# Side-chain swaps in a minibinder against CheW

A loop proline, flanked by small residues, was the most distinctive feature of this site on the chemotaxis protein CheW from Sphingomonadales. Nearby lay strands mixing nonpolar and polar side chains, and a short helical stretch.

Target sequence: MTGLVLLCTIAGRRAALPAAAVRTVIEIDRITPVPGVAPAVLGITALRSQALTVIDCNIALGCEPQGDSFGRRAAVVAVDGHPYALMLESASDVIEPLGDPAAIAGGFGEEWNAVALGMVETATGPALLLDIDRLVSGICAQAA

Starting 89-residue binder: SKYREYSKEEFEQLKEAMEEVLRQVRPDVKFESRVEGDIFYMKPDGEDEEVSFDLLKALNRPGYYHFKGIYLLYLFILLFEFFIEVLNR

The predicted pose of the binder on its target:
Amino acid sequence: MTGLVLLCTIAGRRAALPAAAVRTVIEIDRITPVPGVAPAVLGITALRSQALTVIDCNIALGCEPQGDSFGRRAAVVAVDGHPYALMLESASDVIEPLGDPAAIAGGFGEEWNAVALGMVETATGPALLLDIDRLVSGICAQAA
Amino acid sequence: SKYREYSKEEFEQLKEAMEEVLRQVRPDVKFESRVEGDIFYMKPDGEDEEVSFDLLKALNRPGYYHFKGIYLLYLFILLFEFFIEVLNR
């Protein structure tokens, strides 16, 4: 049974993040660049006493960088005890999917297939449910 | 490779990024920082002693596996955790 998900948009595509993995959604005020990082890592932002690694999810999924016309909305998650801010083109409601994820057909590309758990139906249409751990772990490997 | 040599310029940029983030988290605290070779130093205003963090020793810590391939990011996180603890005490 699939629990609640956060509906969002990444690279123009409807996606969903498991709500249990999302600590909060923030608007990023400032990103401090760090040298020698993977292209998907934009830098560091502070939230209270924490330094969050900011990820451009468009780049992480093999797409063009997120345009400046979008806000700096990010889902705050933790992977292996380290906090990240996953930048999204949009983040809307936390909702209950209409059913469990279904296997996705082809045509989404290797980057999406590597991190997708499946396609979930929602009241406003289908969305690709993503595995946050896989998404973040794949970004870290790209810098090698 | 994941253990490539770091330039002086990269370490200066890391120091500058660290200063910027620390000032965002603790804008009420003044401090000075510097890097010499592979060692980062920080001294909060009003304190007699500099604290130091040896970057080369940090690279041998087991936690770097999560940040494989992004060694400066890993060093940034370790340095931030060390220095923010100094500022918060």

All structures and effects on binding here were predicted by a model, and none was measured in a lab. Each candidate was built on, and compared with, the best binder so far, called the working design.

## 1. F11L and L73V

This candidate ranked higher and became the working design. In binder helix 3, L73 had touched only target T53, whereas the shorter valine also met V34 and V37, plausibly fitting that nonpolar patch well. The binder's G69 gained backbone hydrogen bonds to target A38 and C140. Position 11 made no steady contact either way, but its contribution could not be excluded.

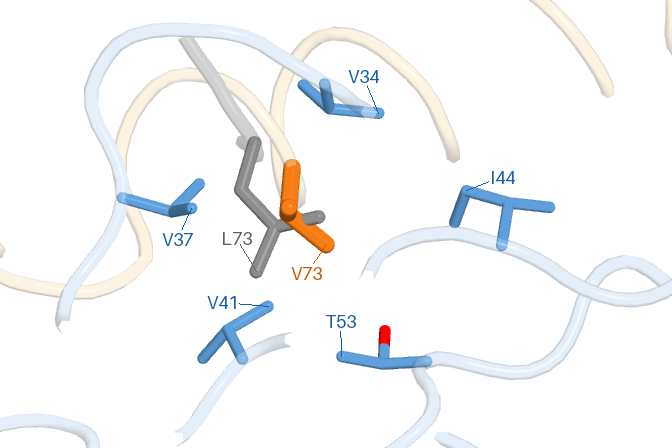
L73V near target V34, V37 and T53, with the old side chain gray, the new one orange and target residues blue. Here and below, any dashes link polar atoms that lie close in one sampled model; a bond that most other predictions lack is treated as absent in the text.

## 2. F76L and I84T

The pair ranked lower. Leucine kept F76's contact with target I44, though with less nonpolar surface to offer. Further along helix 3, threonine lost I84's faint touch on target S49. Thinner packing was a possible cause.

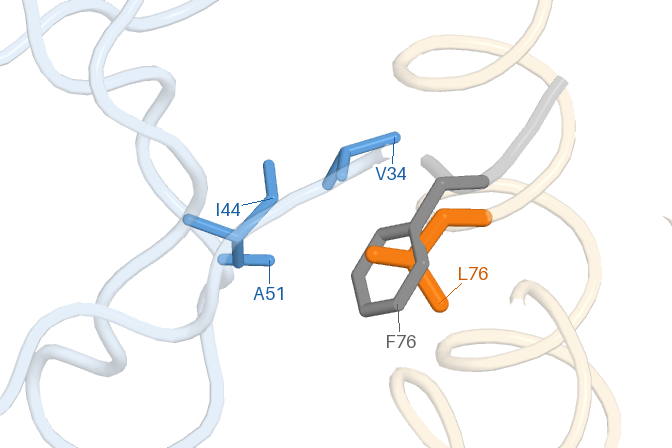
F76L beside target V34, I44 and A51.

## 3. L72W and Y74H

These helix 3 swaps lowered the ranking. Tryptophan kept leucine's contact with target P35 and added G36, while histidine, like tyrosine, lay against target H82. However, binder G69 lost its bonds to target C140 and Q142, suggesting that the added bulk disturbed the neighboring loop.

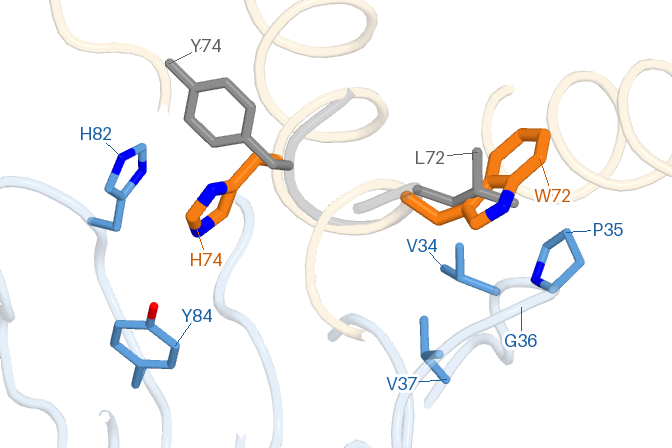
L72W and Y74H near target P35, G36 and H82.

## 4. G69A and Y74I

The candidate ranked lower, and its pose shifted. The loop glycine had made backbone hydrogen bonds with target A38, C140 and Q142; alanine only grazed V34, P35 and V37. Isoleucine also gave up Y74's contact with target H82. Even a methyl group may have been too much for so close a backbone approach.

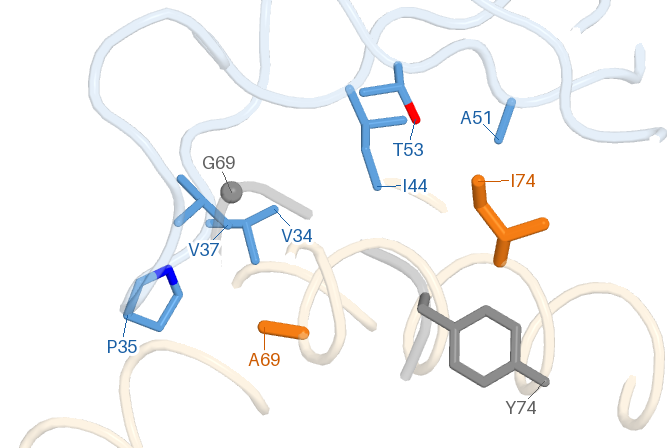
G69A and Y74I near target V34, P35, V37 and T53, with the old binder laid onto the new pose.

## 5. E10Q and V25A

With these helix 1 swaps the design ranked higher, and both were carried forward. Glutamine met target P35 as glutamate had. V25 had rested on target S49, while alanine just brushed A46 and R48. Binder Q24 traded its hydrogen bond with target T32 for bonds to T45 and the A46 backbone, perhaps because the smaller neighbor let it settle there.

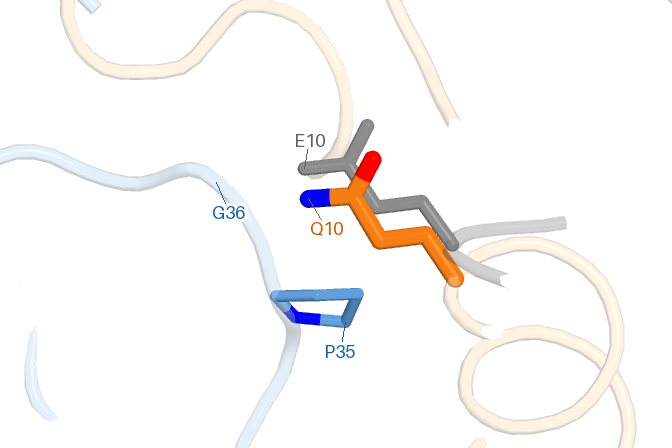
E10Q beside target P35 and G36.

## 6. V73F and Y74G

This combination ranked far lower. Phenylalanine added target V41 and I44 to valine's contacts, but glycine left target H82 behind, and binder G69 lost two backbone partners. Glycine tends to destabilize helices, and the large ring may also have crowded the patch.

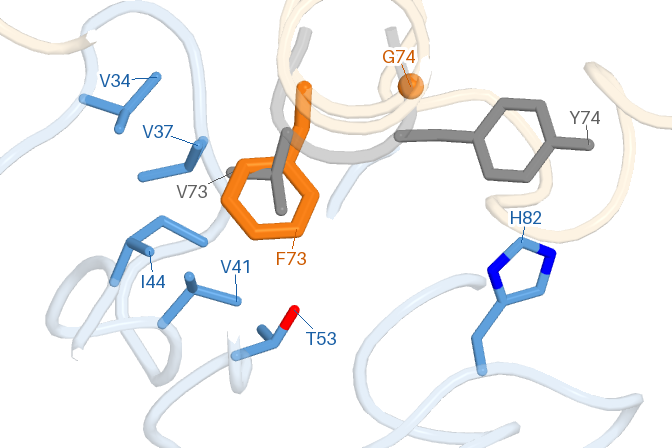
V73F and Y74G among target V34, V37, V41, I44, T53 and H82.

## 7. Q10E and Y74F

The result ranked lower. The restored glutamate only skimmed target P35, where glutamine had sat firmly, and phenylalanine kept tyrosine's contact with target H82. These small differences did not reveal whether the charge or the missing hydroxyl mattered.

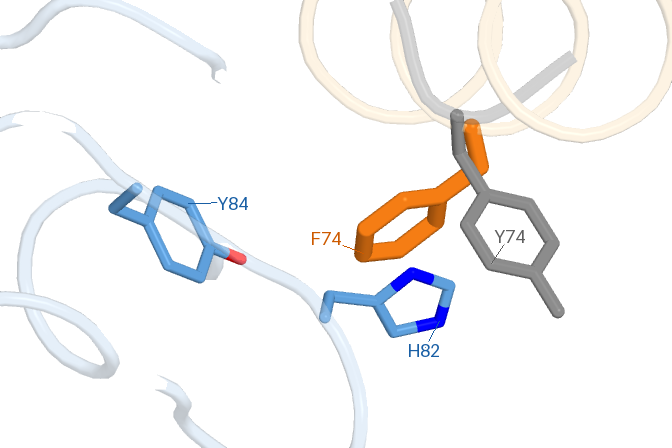
Y74F beside target H82 and Y84.

## 8. V73R and Y74H

Together these ranked lower. Arginine hydrogen-bonded to target T53 but lost valine's contacts with V34 and V37, and histidine hardly reached H82. One polar bond probably could not pay for putting a charge beside a greasy patch.

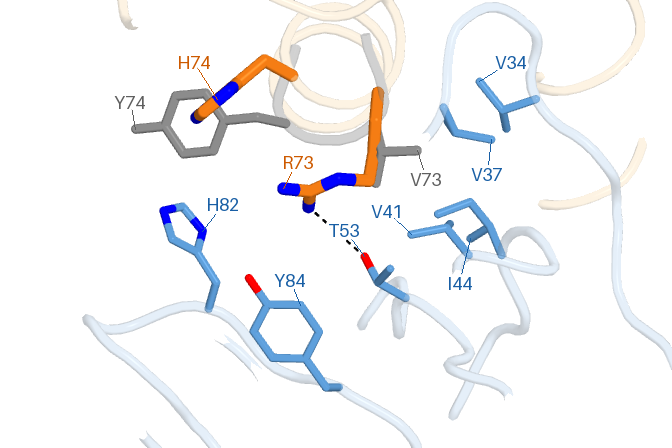
V73R and Y74H near target V34, V37, T53 and H82.

## 9. K68E and L72Y

This candidate came out lower in the ranking. Loop position 68 stayed marginal, its light contacts moving from target C140, Q142 and A144 to G36, A143 and A144. Tyrosine extended L72's reach from target P35 to G36, yet binder G69 lost its bond to Q142. As with tryptophan, a larger ring brought no evident benefit.

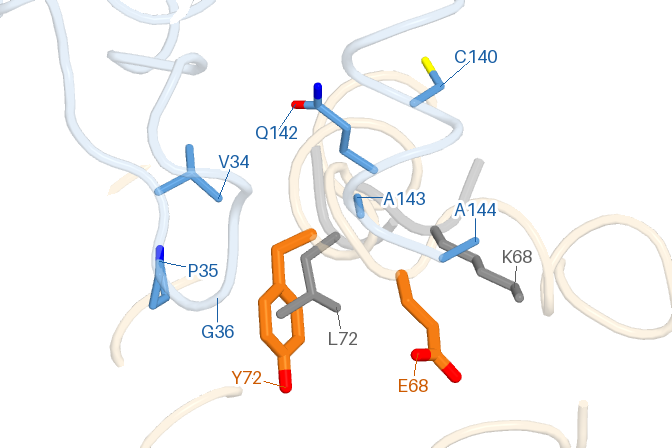
K68E and L72Y near target P35, G36, C140 and A144.

## 10. A25M and K68R

The design ranked far lower. Methionine pressed against target A46 and S49, where alanine had made only faint contacts, and binder Q24 lost both its hydrogen bonds. Arginine, unlike lysine, bonded to the target's A141 backbone. The result fitted the idea that bulk at 25 displaced Q24.

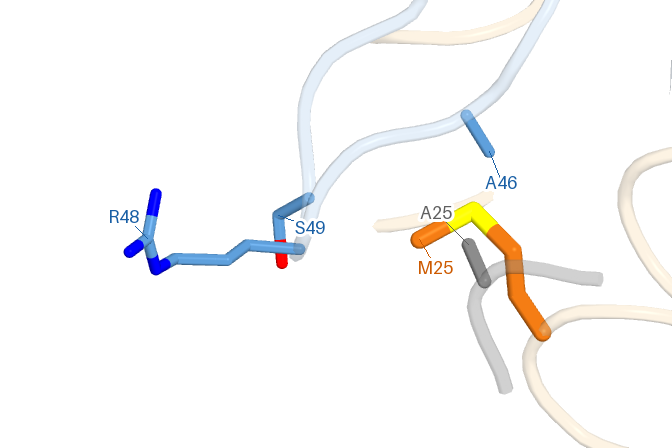
A25M beside target A46, R48 and S49.

## 11. Q10A and F80L

These swaps ranked far lower. Alanine lost glutamine's contact with target P35. In helix 3, F80 had spread across target S49, Q50 and A51, whereas leucine met I44 and A51. A broad ring likely covered that surface better, although both losses could have counted.

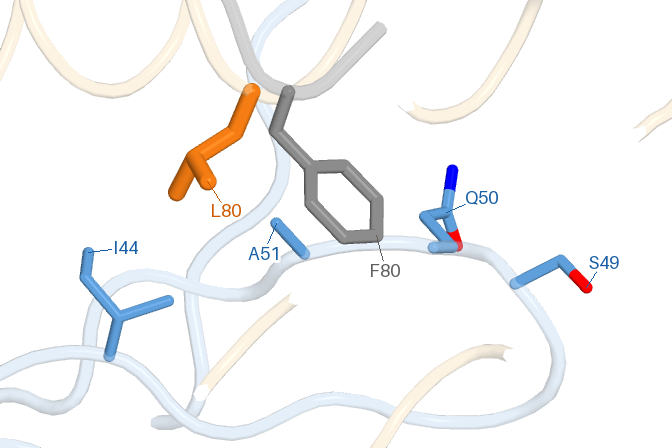
F80L near target I44, S49, Q50 and A51.

## 12. Q13M and L14I

A lower ranking followed these helix 1 swaps. Methionine touched target P35 as glutamine had, and isoleucine joined it there, replacing L14's slight contact with V34. Binder Q10 lost the proline, so the extra nonpolar groups may merely have competed for one small surface.

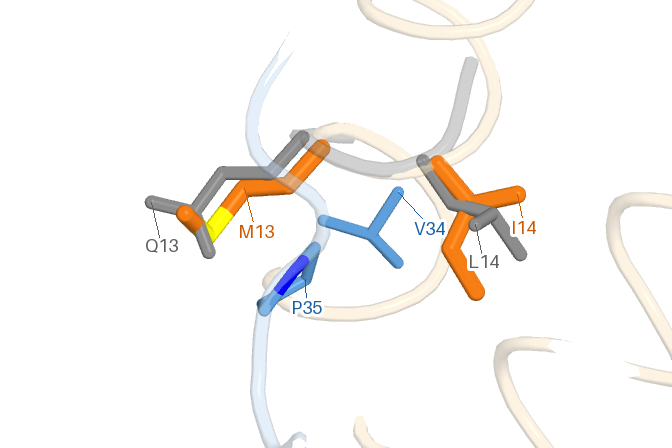
Q13M and L14I beside target V34 and P35.

## 13. E20Q and L72D

This pair ranked lower. In helix 1, glutamine kept E20's contact with target T32 and added a hydrogen bond. Aspartate, however, only grazed the target loop from V34 to V37, where leucine had leaned on P35. A carboxylate was presumably a poor partner for proline's nonpolar ring.

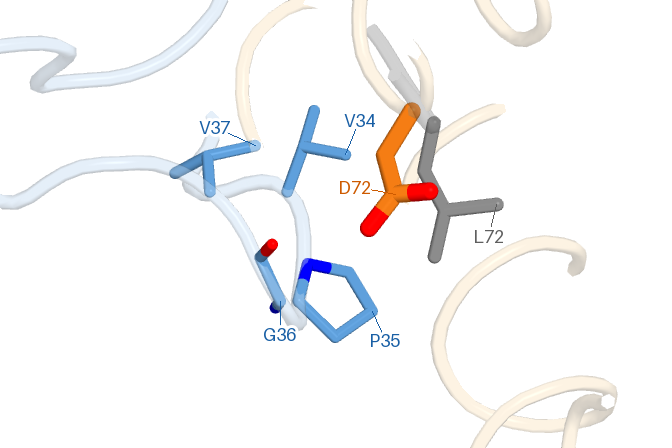
L72D near target V34, P35, G36 and V37.

## 14. Q24H and F80M

The candidate ranked far lower. Histidine kept Q24's bond to the target's A46 backbone but exchanged T45 for D29. Methionine retained just a trace of contact with target A51, out of the three residues F80 had covered. This again hinted at the ring's value, without isolating it.

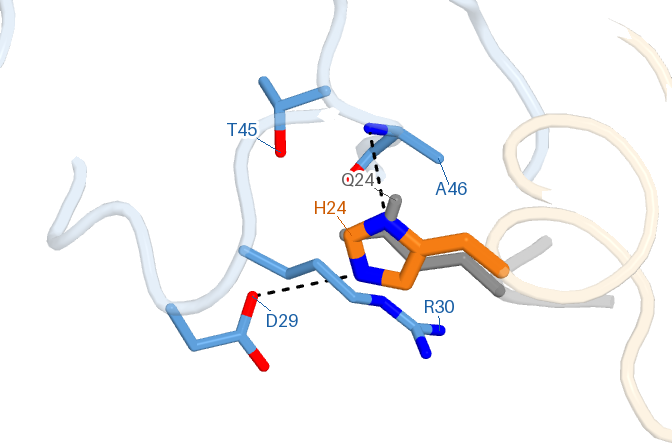
Q24H among target D29, R30, T45 and A46.

## 15. K68R and G69F

Here the ranking fell far lower and the pose moved. Arginine lost lysine's light contacts, and phenylalanine lay against target V34 and P35 in place of glycine's backbone bonds. As with alanine, a side chain at 69 seemed incompatible with the loop's close fit.

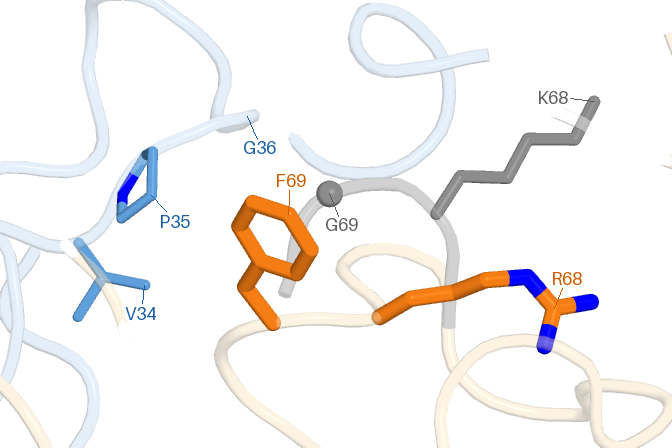
K68R and G69F near target V34, P35 and G36, with the old binder laid onto the new pose.

## 16. K68R and V73L

This candidate ranked about level, so the working design stayed. Arginine brushed only target C140, and leucine exchanged valine's V34 and V37 contacts for I44 while keeping T53. Binder G69 lost two backbone partners, but I70 gained target V37 and A143, perhaps compensating. Valine thus looked less essential, and K68R seemed an unlikely main cause of the drops in candidates 10 and 15.

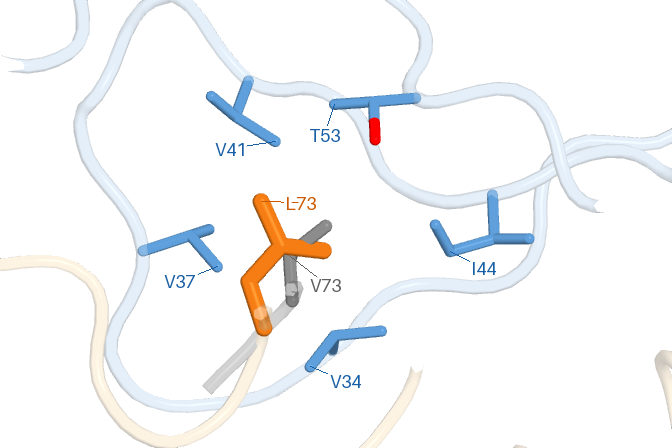
V73L among target V34, V37, I44 and T53.

## 17. Q24D and F76Y

The pair ranked far lower, and the model could not place the binder reliably, leaving no new contacts to interpret. Aspartate may have been too short for Q24's bonds to target T45 and A46. Tyrosine may have brought an unwelcome hydroxyl to where F76 met target I44.

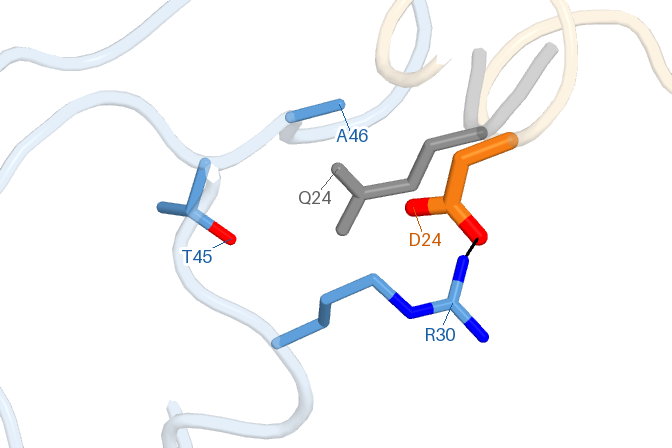
Q24D with target R30, T45 and A46.

## The overall best design

Candidate 5, carrying E10Q, F11L, V25A and L73V, ranked far higher than the start and had a confidently predicted interface.

Final sequence: SKYREYSKEQLEQLKEAMEEVLRQARPDVKFESRVEGDIFYMKPDGEDEEVSFDLLKALNRPGYYHFKGIYLVYLFILLFEFFIEVLNR

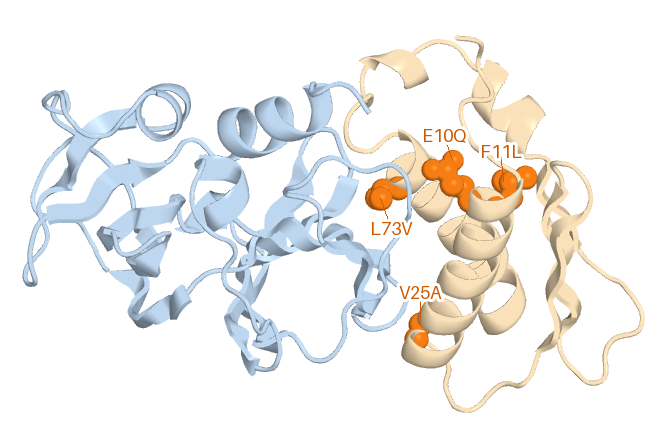
The final complex, with the target pale blue, the binder pale orange and the changed side chains as orange spheres.

## What the predictions favored

Because swaps came in pairs, these preferences remained inferences. The predictions favored a nonpolar helix 3 face on the binder: L72 against target P35, valine or leucine at 73 near T53, F76 on I44 and F80 across S49 to A51. Every candidate replacing binder Y74, which met target H82, ranked lower.

Around that core, they favored glycine at binder position 69 for backbone bonding, glutamines at 10 and 13 beside target P35, and Q24 bonding to target T45 and A46, with a small neighbor at 25. The changes to avoid on the binder were any side chain at 69, charges or large rings at 72 and 73, bulk at 25, and giving up the phenylalanines at 76 and 80.